# Nanobody replacements against pyridoxal phosphate homeostasis protein

The surface covered by the nanobody spanned an exposed loop, the neighbouring strands and parts of several helices on pyridoxal phosphate homeostasis protein from Planctomycetia. It offered a mixture of backbone groups, nonpolar side chains and charges. All structures and binding outcomes here were computed, and none was measured in an assay.

Target sequence: MVSAKRIKENLEQINARVAEAAERGGRRPDQVRLVAVCKYVDAEITQSVVNSGALDIGENRPQQLWQKAEQIKVPAVNWHLIGQLQTNKVKRTLPLITLLHSLDRLKLARIIEQQASQGGVCVDALVQVNISGDESKSGFQCSEVESALEQIMECQHIKVKGLMAMAGLDSDLPTTRREFESMRQLQDRLQAKFGDQITLSELSMGMSRDYEMAIEAGATIVRVGSEIFRE

Starting nanobody: QVKLQESGGGLVQPGESLTLSCAVSVRDFSRYVLGWYRQAPGKQREMVASIRRFGFQIYLDSVKGRFTVSRDNTKNTVKLQMNSLKPEDTAIYYCNALDASIWDREQYWGQGTQVTVSS

Co-folded model of the target and the binder:
């Protein structure tokens, strides 16, 4: 079991690399947010991450997020759902999260709108894009994103803050860089098309193997997991 | 700008109830995580109860079931209903508003209100 001291040391190293990558990309370190992905560790280890100062916690499964949000009594924690959100889990998930990264289909958007409307509050979300085009993967195809965003923008209780993507596991570095650059370009085109109707300020991309490259390409949020827990 | 004003403290007997209230002057009150903290003499300040934008609540274990936090987004207030008070609940209670966005982590505190439960 990885120690709390080791977790803190790993987070310090990761944050240093994030800061350096931001500076190489011409940005300040405070313009990039690390989401600590805790999907394979329990609430006790997740609490150690929080105690080390990482207050943005990412979870893949709604039920794990529910359990941890009830156990970790730190109001300052921002809970991020970065994995698939099943429609029957929307009602219980929305009260807990700061940001949904995984808005990956219109049916989900409609159910979120219905539930958020009943609560009288807005849900901050990123539209998930399938940048590789692999039909077996989640996310809107790139050709679908503009039309999907038009429809999602009709929702009164969803505030789209930007886009989310994952690089392919087997992509080489040049391909990964092109995918990240394509995401930034897509976001820029959507922002130009919709103007002041929307503000697409967030770009969630980059994980344990490629977050520095993603930051250099314009990521504002990176999602790092296994490196935090490395012994 | 941001001002938090607590009210409702006082001296009570064990088993009695109090309601604390906090008026919060901020823009966009609904985005804030609101809470109540307390500090007893010689002790560290501790979170008592917190409530998120959609109403998700967190409680200190020793007060769960006895205390209830609530928010009114139309009046910009947060309240703490304290039932079955015990001498160990004696403390200064502080209202807190936390900007819970991923980019801002500013916290704002009230001046505090004394709650004393006689032994």
């Amino acid at each position: 079991m990885v120690s709390a001291k080791r977790i803190k040391e790993n987070l310090e190293q990761i944050n240093a690399r994030v800061a350096e990558a931001a500076e190489r990309g011409g940005r300040r370190p405070d313009q990039v947010r690390l989401v600590a992905v805790c999907k394979y560790v329990d609430a006790e280890i997740t609490q150690s991450v929080v105690n080390s100062g990482a207050l943005d916690i990412g979870e893949n499964r709604p039920q794990q997020l529910w359990q941890k949000a009830e156990q970790i009594k730190v109001p300052a924690v921002n809970w991020h759902l970065i994995g698939q959100l099943q429609t029957n889990k929307v009602k219980r998930t929305l009260p807990l999260i700061t940001l949904l990264h995984s808005l990956d289909r219109l049916k989900l958007a409609r159910i979120i709108e219905q539930q958020a409307s009943q609560g009288g509050v807005c849900v901050d979300a990123l539209v998930q894009v399938n940048i590789s085009g692999d039909e077996s993967k989640s996310g809107f195809q790139c050709s679908e994103v503009e039309s999907a965003l038009e429809q999602i923008m009709e929702c009164q209780h969803i505030k789209v803050k930007g886009l989310m993507a994952m690089a392919g596991l087997d992509s080489d570095l040049p391909t990964t860089r092109r995918e990240f650059e394509s995401m930034r370009q897509l976001q820029d085109r959507l922002q130009a098309k919709f103007g002041d109707q929307i503000t697409l300020s967030e770009l969630s991309m980059g994980m344990s193997r490629d977050y520095e490259m993603a930051i250099e390409a314009g990521a504002t949020i990176v999602r790092v997991g296994s490196e935090i827990f490395r012994e | 700008q941001v001002k938090l004003q607590e009210s409702g403290g006082g001296l009570v007997q064990p088993g009695e109830s109090l309601t604390l209230s906090c008026a919060v002057s901020v823009r966009d009150f609904s985005r804030y995580v609101l809470g109540w903290y307390r500090q007893a003499p010689g002790k560290q300040r501790e979170m008592v109860a917190s409530i998120r934008r959609f109403g998700f609540q967190i409680y200190l274990d020793s007060v769960k079931g006895r205390f209830t936090v609530s928010r009114d987004n139309t009046k910009n207030t947060v309240k703490l209903q304290m039932n079955s008070l015990k001498p160990e609940d004696t403390a200064i209670y502080y209202c807190n508003a936390l900007d819970a966005s991923i980019w801002d982590r500013e916290q704002y505190w009230g001046q505090g209100t004394q709650v004393t439960v006689s032994s």

Residues are numbered sequentially along each chain, not by an antibody scheme. Each trial modified the current lead, initially the starting nanobody, and was compared with it.

## Phe54Met

Phe54, in the binder's CDR2, rested against the target's Leu94, Pro95, Val121 and Val123. Methionine was predicted to improve binding, and this variant became the current lead. It kept the first three contacts, while binder Trp103 lost touch with target Thr220. A flexible chain may have suited this nonpolar patch, though the contacts alone did not explain the gain.

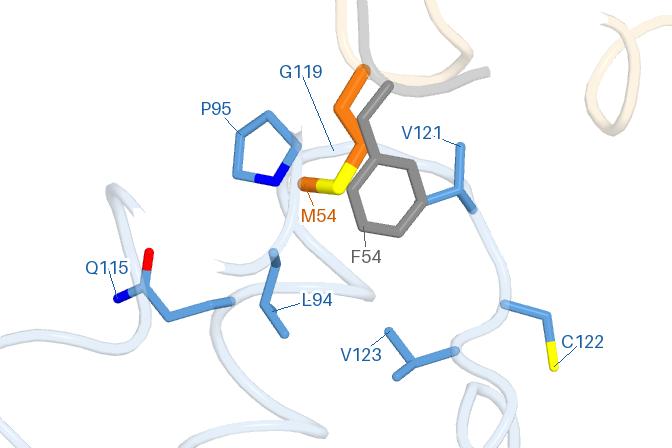
Phe54Met near target Leu94, Pro95 and Val121, with the old side chain gray, the new one orange and target residues blue. Throughout, dashed lines are the polar contacts of just the one model drawn; the description keeps to bonds found in a majority of the models.

## Val33Arg/Ile58Leu

The binder's Val33, in CDR1, only grazed target Pro75, and Ile58, in CDR2, lay against target Lys73. Computed binding went up, so both replacements were carried forward. The new arginine hydrogen-bonded to the target's Pro75 and Val77 backbone and to Asn78 and Thr98, while Leu58 added target Glu70. Either could have helped, although arginine's several donors seemed well matched to the exposed loop.

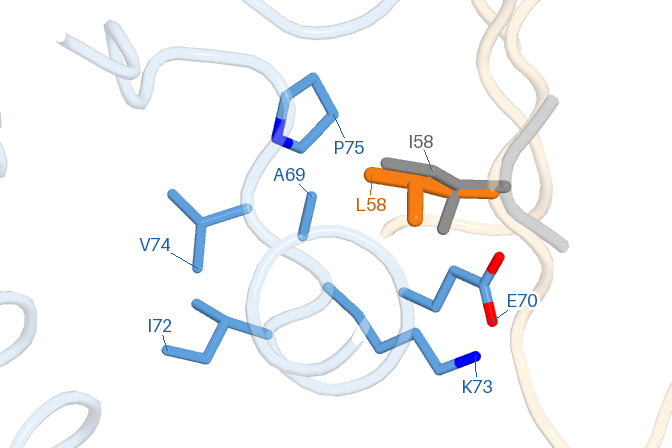
Ile58Leu beside target Glu70 and Lys73.

## Trp103Leu

Trp103, in the binder's CDR3, covered the target's Gln31, Val32, Arg33 and Glu202, hydrogen-bonding to the last. The leucine variant came out far behind in the prediction. Leucine merely brushed target Arg33 and Glu202, probably because it lacked both the reach and the donor of the indole ring.

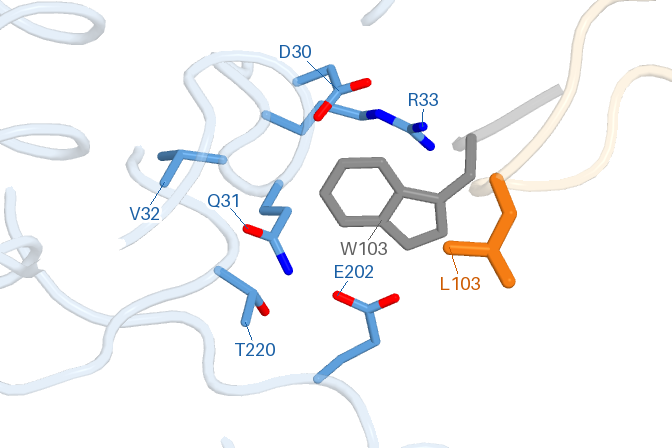
Trp103Leu near target Gln31, Val32, Arg33 and Glu202.

## Ser50Glu

The binder's Ser50, in CDR2, sat against target Pro75. With glutamate there, the modelled interaction got much weaker. No reliable binding arrangement emerged, but a larger, charged group would plausibly have been hard to bury against proline.

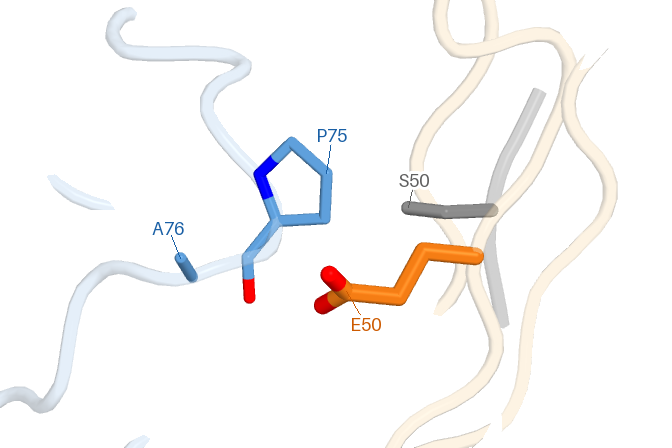
Ser50Glu beside target Pro75 and Ala76.

## Leu98Met/Ser101Arg

In the binder's CDR3, Leu98 touched target Ala76, and the backbone of Ser101 hydrogen-bonded to target Asn78. This pair made a far poorer predicted binder. Met98 added target Pro75, and other binder residues gained contacts, but Arg101 found no stable partner. Losing the Asn78 bond may have mattered, although neither replacement was tested alone.

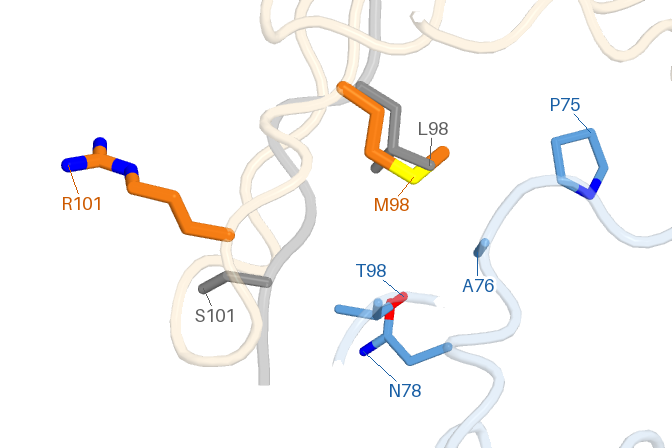
Leu98Met/Ser101Arg near target Pro75, Ala76 and Asn78.

## Leu58Trp/Ile102Asp

The binder's Leu58 contacted target Glu70 and Lys73. Its Ile102, in CDR3, lay against target Glu202 and Ile221 and made a backbone hydrogen bond to target Arg33. Computed binding fell sharply, and the variant could not be placed with confidence. Tryptophan may have been too bulky, or aspartate may have been repelled by Glu202.

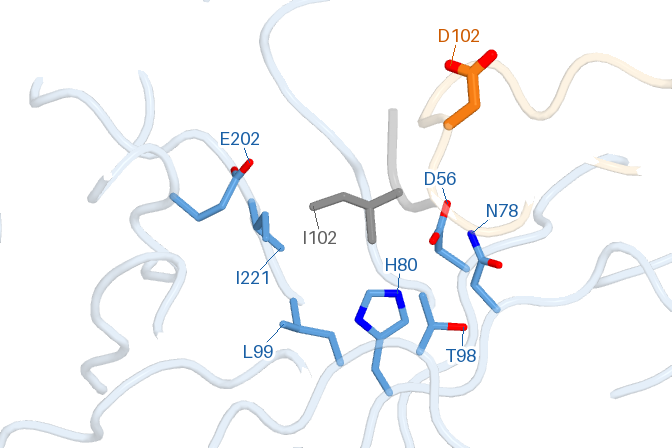
Ile102Asp near target Glu202 and Ile221, with the variant laid onto the earlier design's pose.

## Ile102Leu/Trp103Phe

These neighbouring binder residues together spanned the target's Gln31 to Arg33, Glu202 and Ile221. Replacing both was predicted to impair binding severely. Leu102 touched only target Leu99, Phe103 met target Arg33 and Glu202 without a hydrogen bond, and binder Ser101 lost its bond to target Asn78. Even these conservative replacements appeared to unseat CDR3.

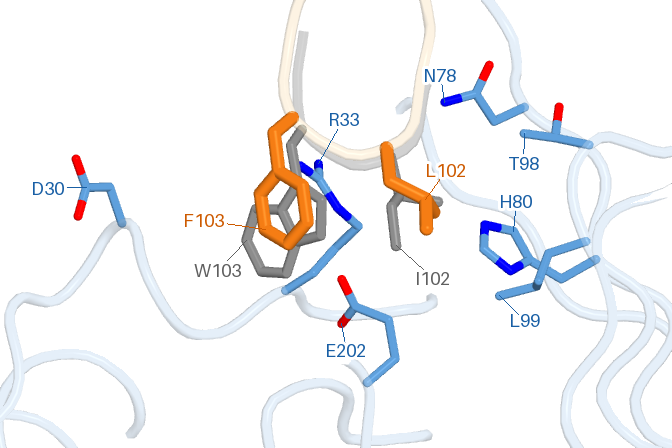
Ile102Leu/Trp103Phe near target Arg33, Leu99 and Glu202.

## Arg33Ala/Met54Trp

The binder's Arg33 bonded to the target's Pro75, Val77, Asn78 and Thr98, while Met54 lay on target Leu94, Pro95 and Val121. The modelled interaction became far weaker. Trp54 added target Gln115, Ala116 and Val123, but Ala33 held nothing steadily, and the Ser101 bond to target Asn78 vanished. Extra packing probably could not offset the missing hydrogen bonds, though tryptophan may have carried its own cost.

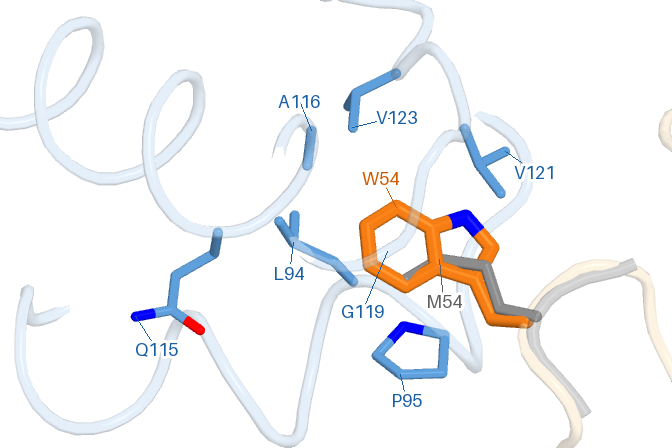
Met54Trp among target Leu94, Pro95, Gln115, Ala116, Val121 and Val123.

## Leu58Ile/Trp103Leu

Binder Leu58 touched target Glu70 and Lys73, and Trp103 bridged target Gln31 to Arg33 and Glu202. In the prediction, the variant finished well behind the current lead. Ile58 kept only Lys73, Leu103 made little contact, and binder Ser101 again lost target Asn78. Trp103Leu had caused a large drop alone, so it was the likelier cause.

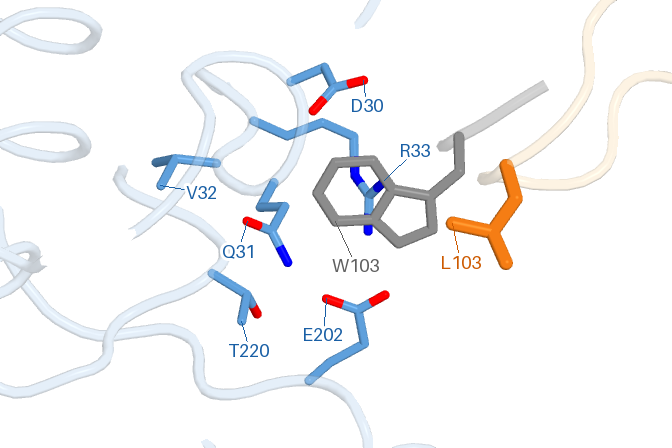
Trp103Leu beside target Val32, Arg33 and Glu202.

## Arg33Lys

The binder's Arg33 tied the backbone of target Pro75 and Val77 to target Asn78 and Thr98. With lysine, computed binding went down steeply. Lys33 kept all but Thr98, while binder Arg52 and Ser101 lost their bonds to target Pro75 and Asn78, respectively. Positive charge alone seemed insufficient, and arginine's broad, flat guanidinium group may have organized the surrounding network.

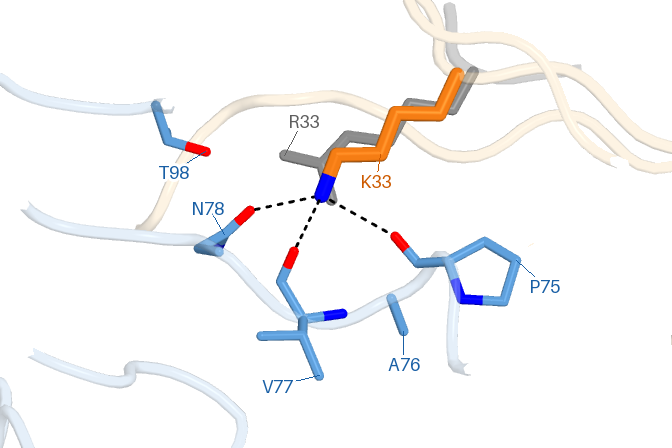
Arg33Lys near target Pro75, Val77, Asn78 and Thr98.

## Arg53Pro/Trp103Arg

Binder Arg53, in CDR2, hydrogen-bonded to the backbone of target Cys122, while Trp103 lay over target Gln31 to Arg33 and bonded to Glu202. The pair made a better predicted binder and became the current lead.

Pro53 only skimmed target Val121. Arg103 formed a salt bridge with target Glu202 and bonded to the backbone of target Asp30, Gln31 and Thr220. These gains may have outweighed the like charge of nearby target Arg33 and the loss of binder Arg105's salt bridge to target Asp56. Proline's contribution was not isolated.

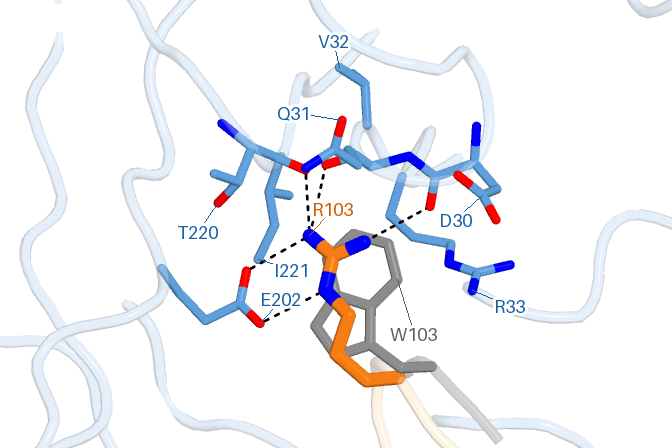
Trp103Arg among target Asp30, Gln31, Arg33, Glu202 and Thr220.

## Leu98Tyr/Arg103Ile

The binder's Leu98 rested on target Ala76, and Arg103 linked target Glu202 with the backbone of Asp30, Gln31 and Thr220. These replacements were predicted to impair binding greatly, and no dependable pose was found. Isoleucine could not supply arginine's polar bonds, and tyrosine may also have crowded the target loop.

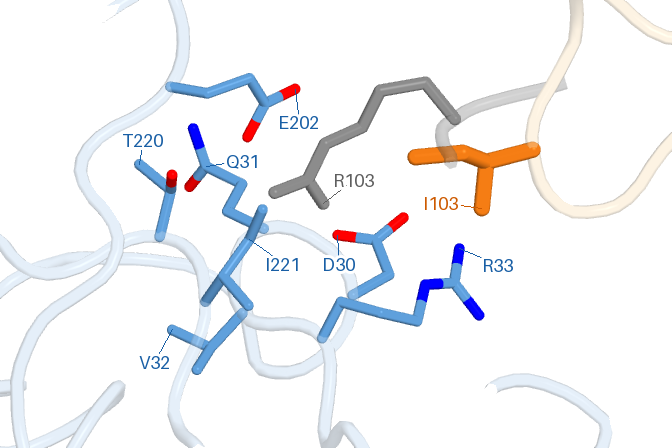
Arg103Ile near target Asp30, Gln31, Glu202 and Thr220, with the variant laid onto the earlier design's pose.

## Arg103Ala

This trial altered only binder Arg103, with its salt bridge to target Glu202 and its bonds to the target backbone. The modelled interaction weakened drastically, leaving the binder's position uncertain. Together with the earlier trials, this suggested that the site needed a long side chain able to donate hydrogen bonds.

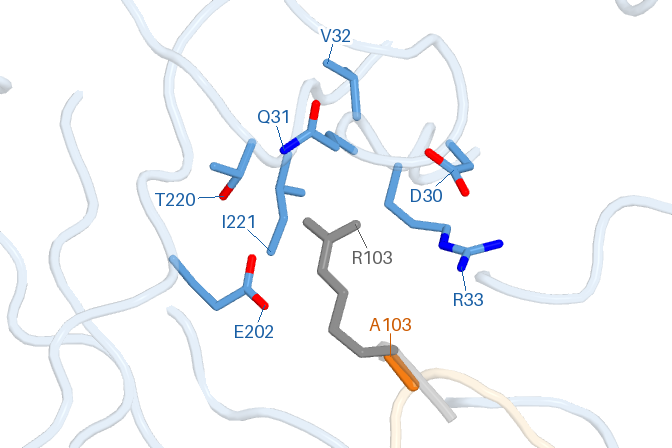
Arg103Ala near target Asp30, Gln31, Glu202 and Thr220, with the variant laid onto the earlier design's pose.

## Phe56Ser

Phe56, in the binder's CDR2, nestled against the target's Ala69, Glu70, Pro95 and Leu96. Serine gave a poorer predicted binder. It retained only Pro95, and binder Arg33 and Arg52 lost backbone partners at target Ala76 and Pro75, respectively. The ring had probably filled the space between these helices and steadied nearby bonds.

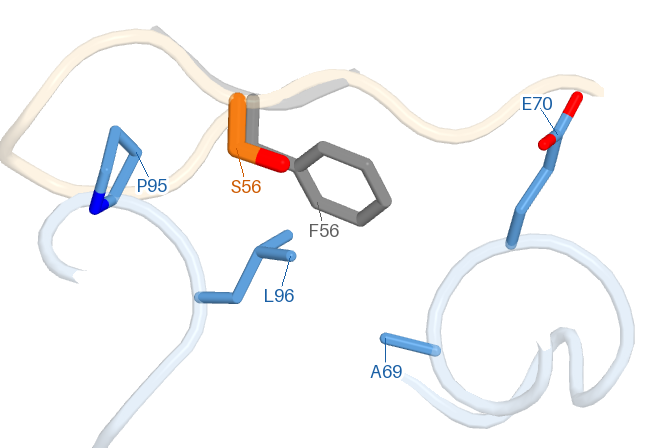
Phe56Ser among target Ala69, Glu70, Pro95 and Leu96.

## Leu98Val/Ser101Phe

Binder Leu98 met target Ala76, and Ser101 bonded through its backbone to target Asn78. The variant came out far behind in the prediction. Val98 made no lasting contact, Phe101 only brushed target Thr98, Asp124 and Lys161, and binder Arg105 lost its bond to Ala76. Valine may have been too short, or phenylalanine too large.

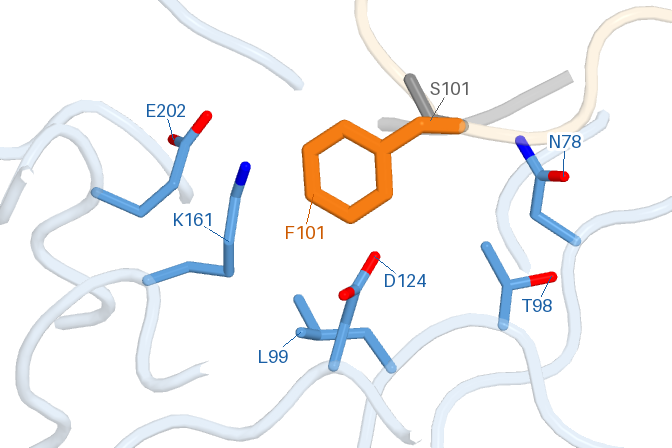
Ser101Phe near target Asn78, Thr98, Asp124 and Lys161.

## Leu58Pro/Ser101Gly

The binder's Leu58 lay along target Glu70 and Lys73, and Ser101 held target Asn78. Computed binding went down. Gly101 preserved the backbone bond, but Pro58 scarcely reached Lys73, and binder Ile102 traded packing against target Arg33 and Ile221 for Leu99. Lost packing or altered backbone flexibility could have been responsible.

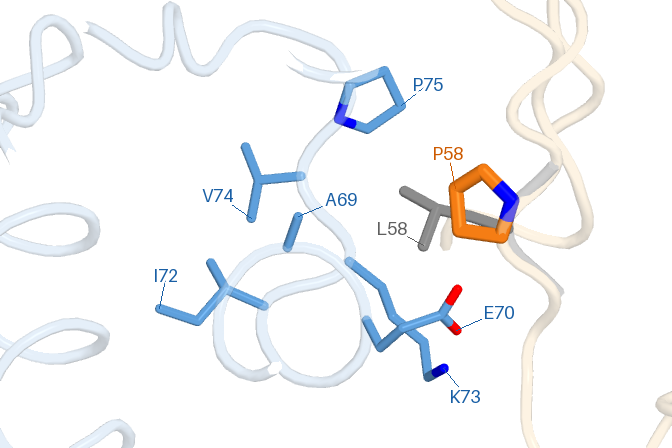
Leu58Pro beside target Glu70 and Lys73.

## The final design

The best design carried Val33Arg/Arg53Pro/Phe54Met/Ile58Leu/Trp103Arg. It was a far better predicted binder than the starting nanobody, with a confidently modelled interface.

Final sequence: QVKLQESGGGLVQPGESLTLSCAVSVRDFSRYRLGWYRQAPGKQREMVASIRPMGFQLYLDSVKGRFTVSRDNTKNTVKLQMNSLKPEDTAIYYCNALDASIRDREQYWGQGTQVTVSS

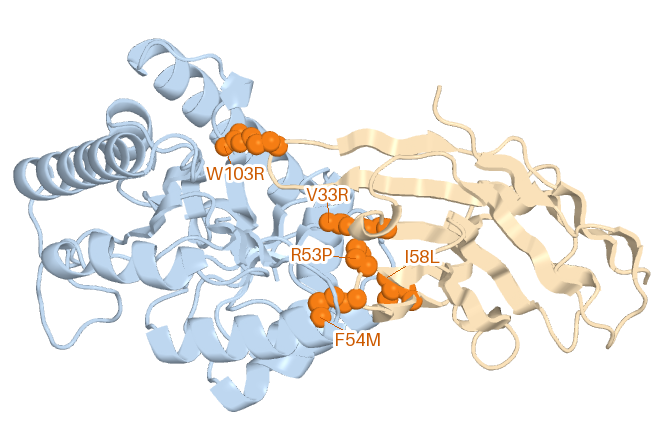
The final complex, with the target pale blue, the binder pale orange and side chains differing from the start as orange spheres.

## What this target wants from a binder

The predictions favored two long hydrogen-bond donors on the binder. Arginine at 33 engaged the target's Pro75 to Asn78 stretch and Thr98, alongside binder Arg52. Arginine at 103 reached target Glu202 and nearby backbone, a site that tryptophan also served.

Nonpolar binder residues completed the interface, with methionine at 54 on target Leu94, Pro95 and Val121, and phenylalanine at 56 between the helices. Leucine at 58 and 98, serine at 101 and isoleucine at 102 were also favored, although that evidence came from paired replacements.

The predictions argued against lysine at binder position 33, glutamate at 50, serine at 56, and short or purely nonpolar side chains at 103. More tentatively, they disfavored bulk at 101, where bulky variants lost the backbone bond to target Asn78.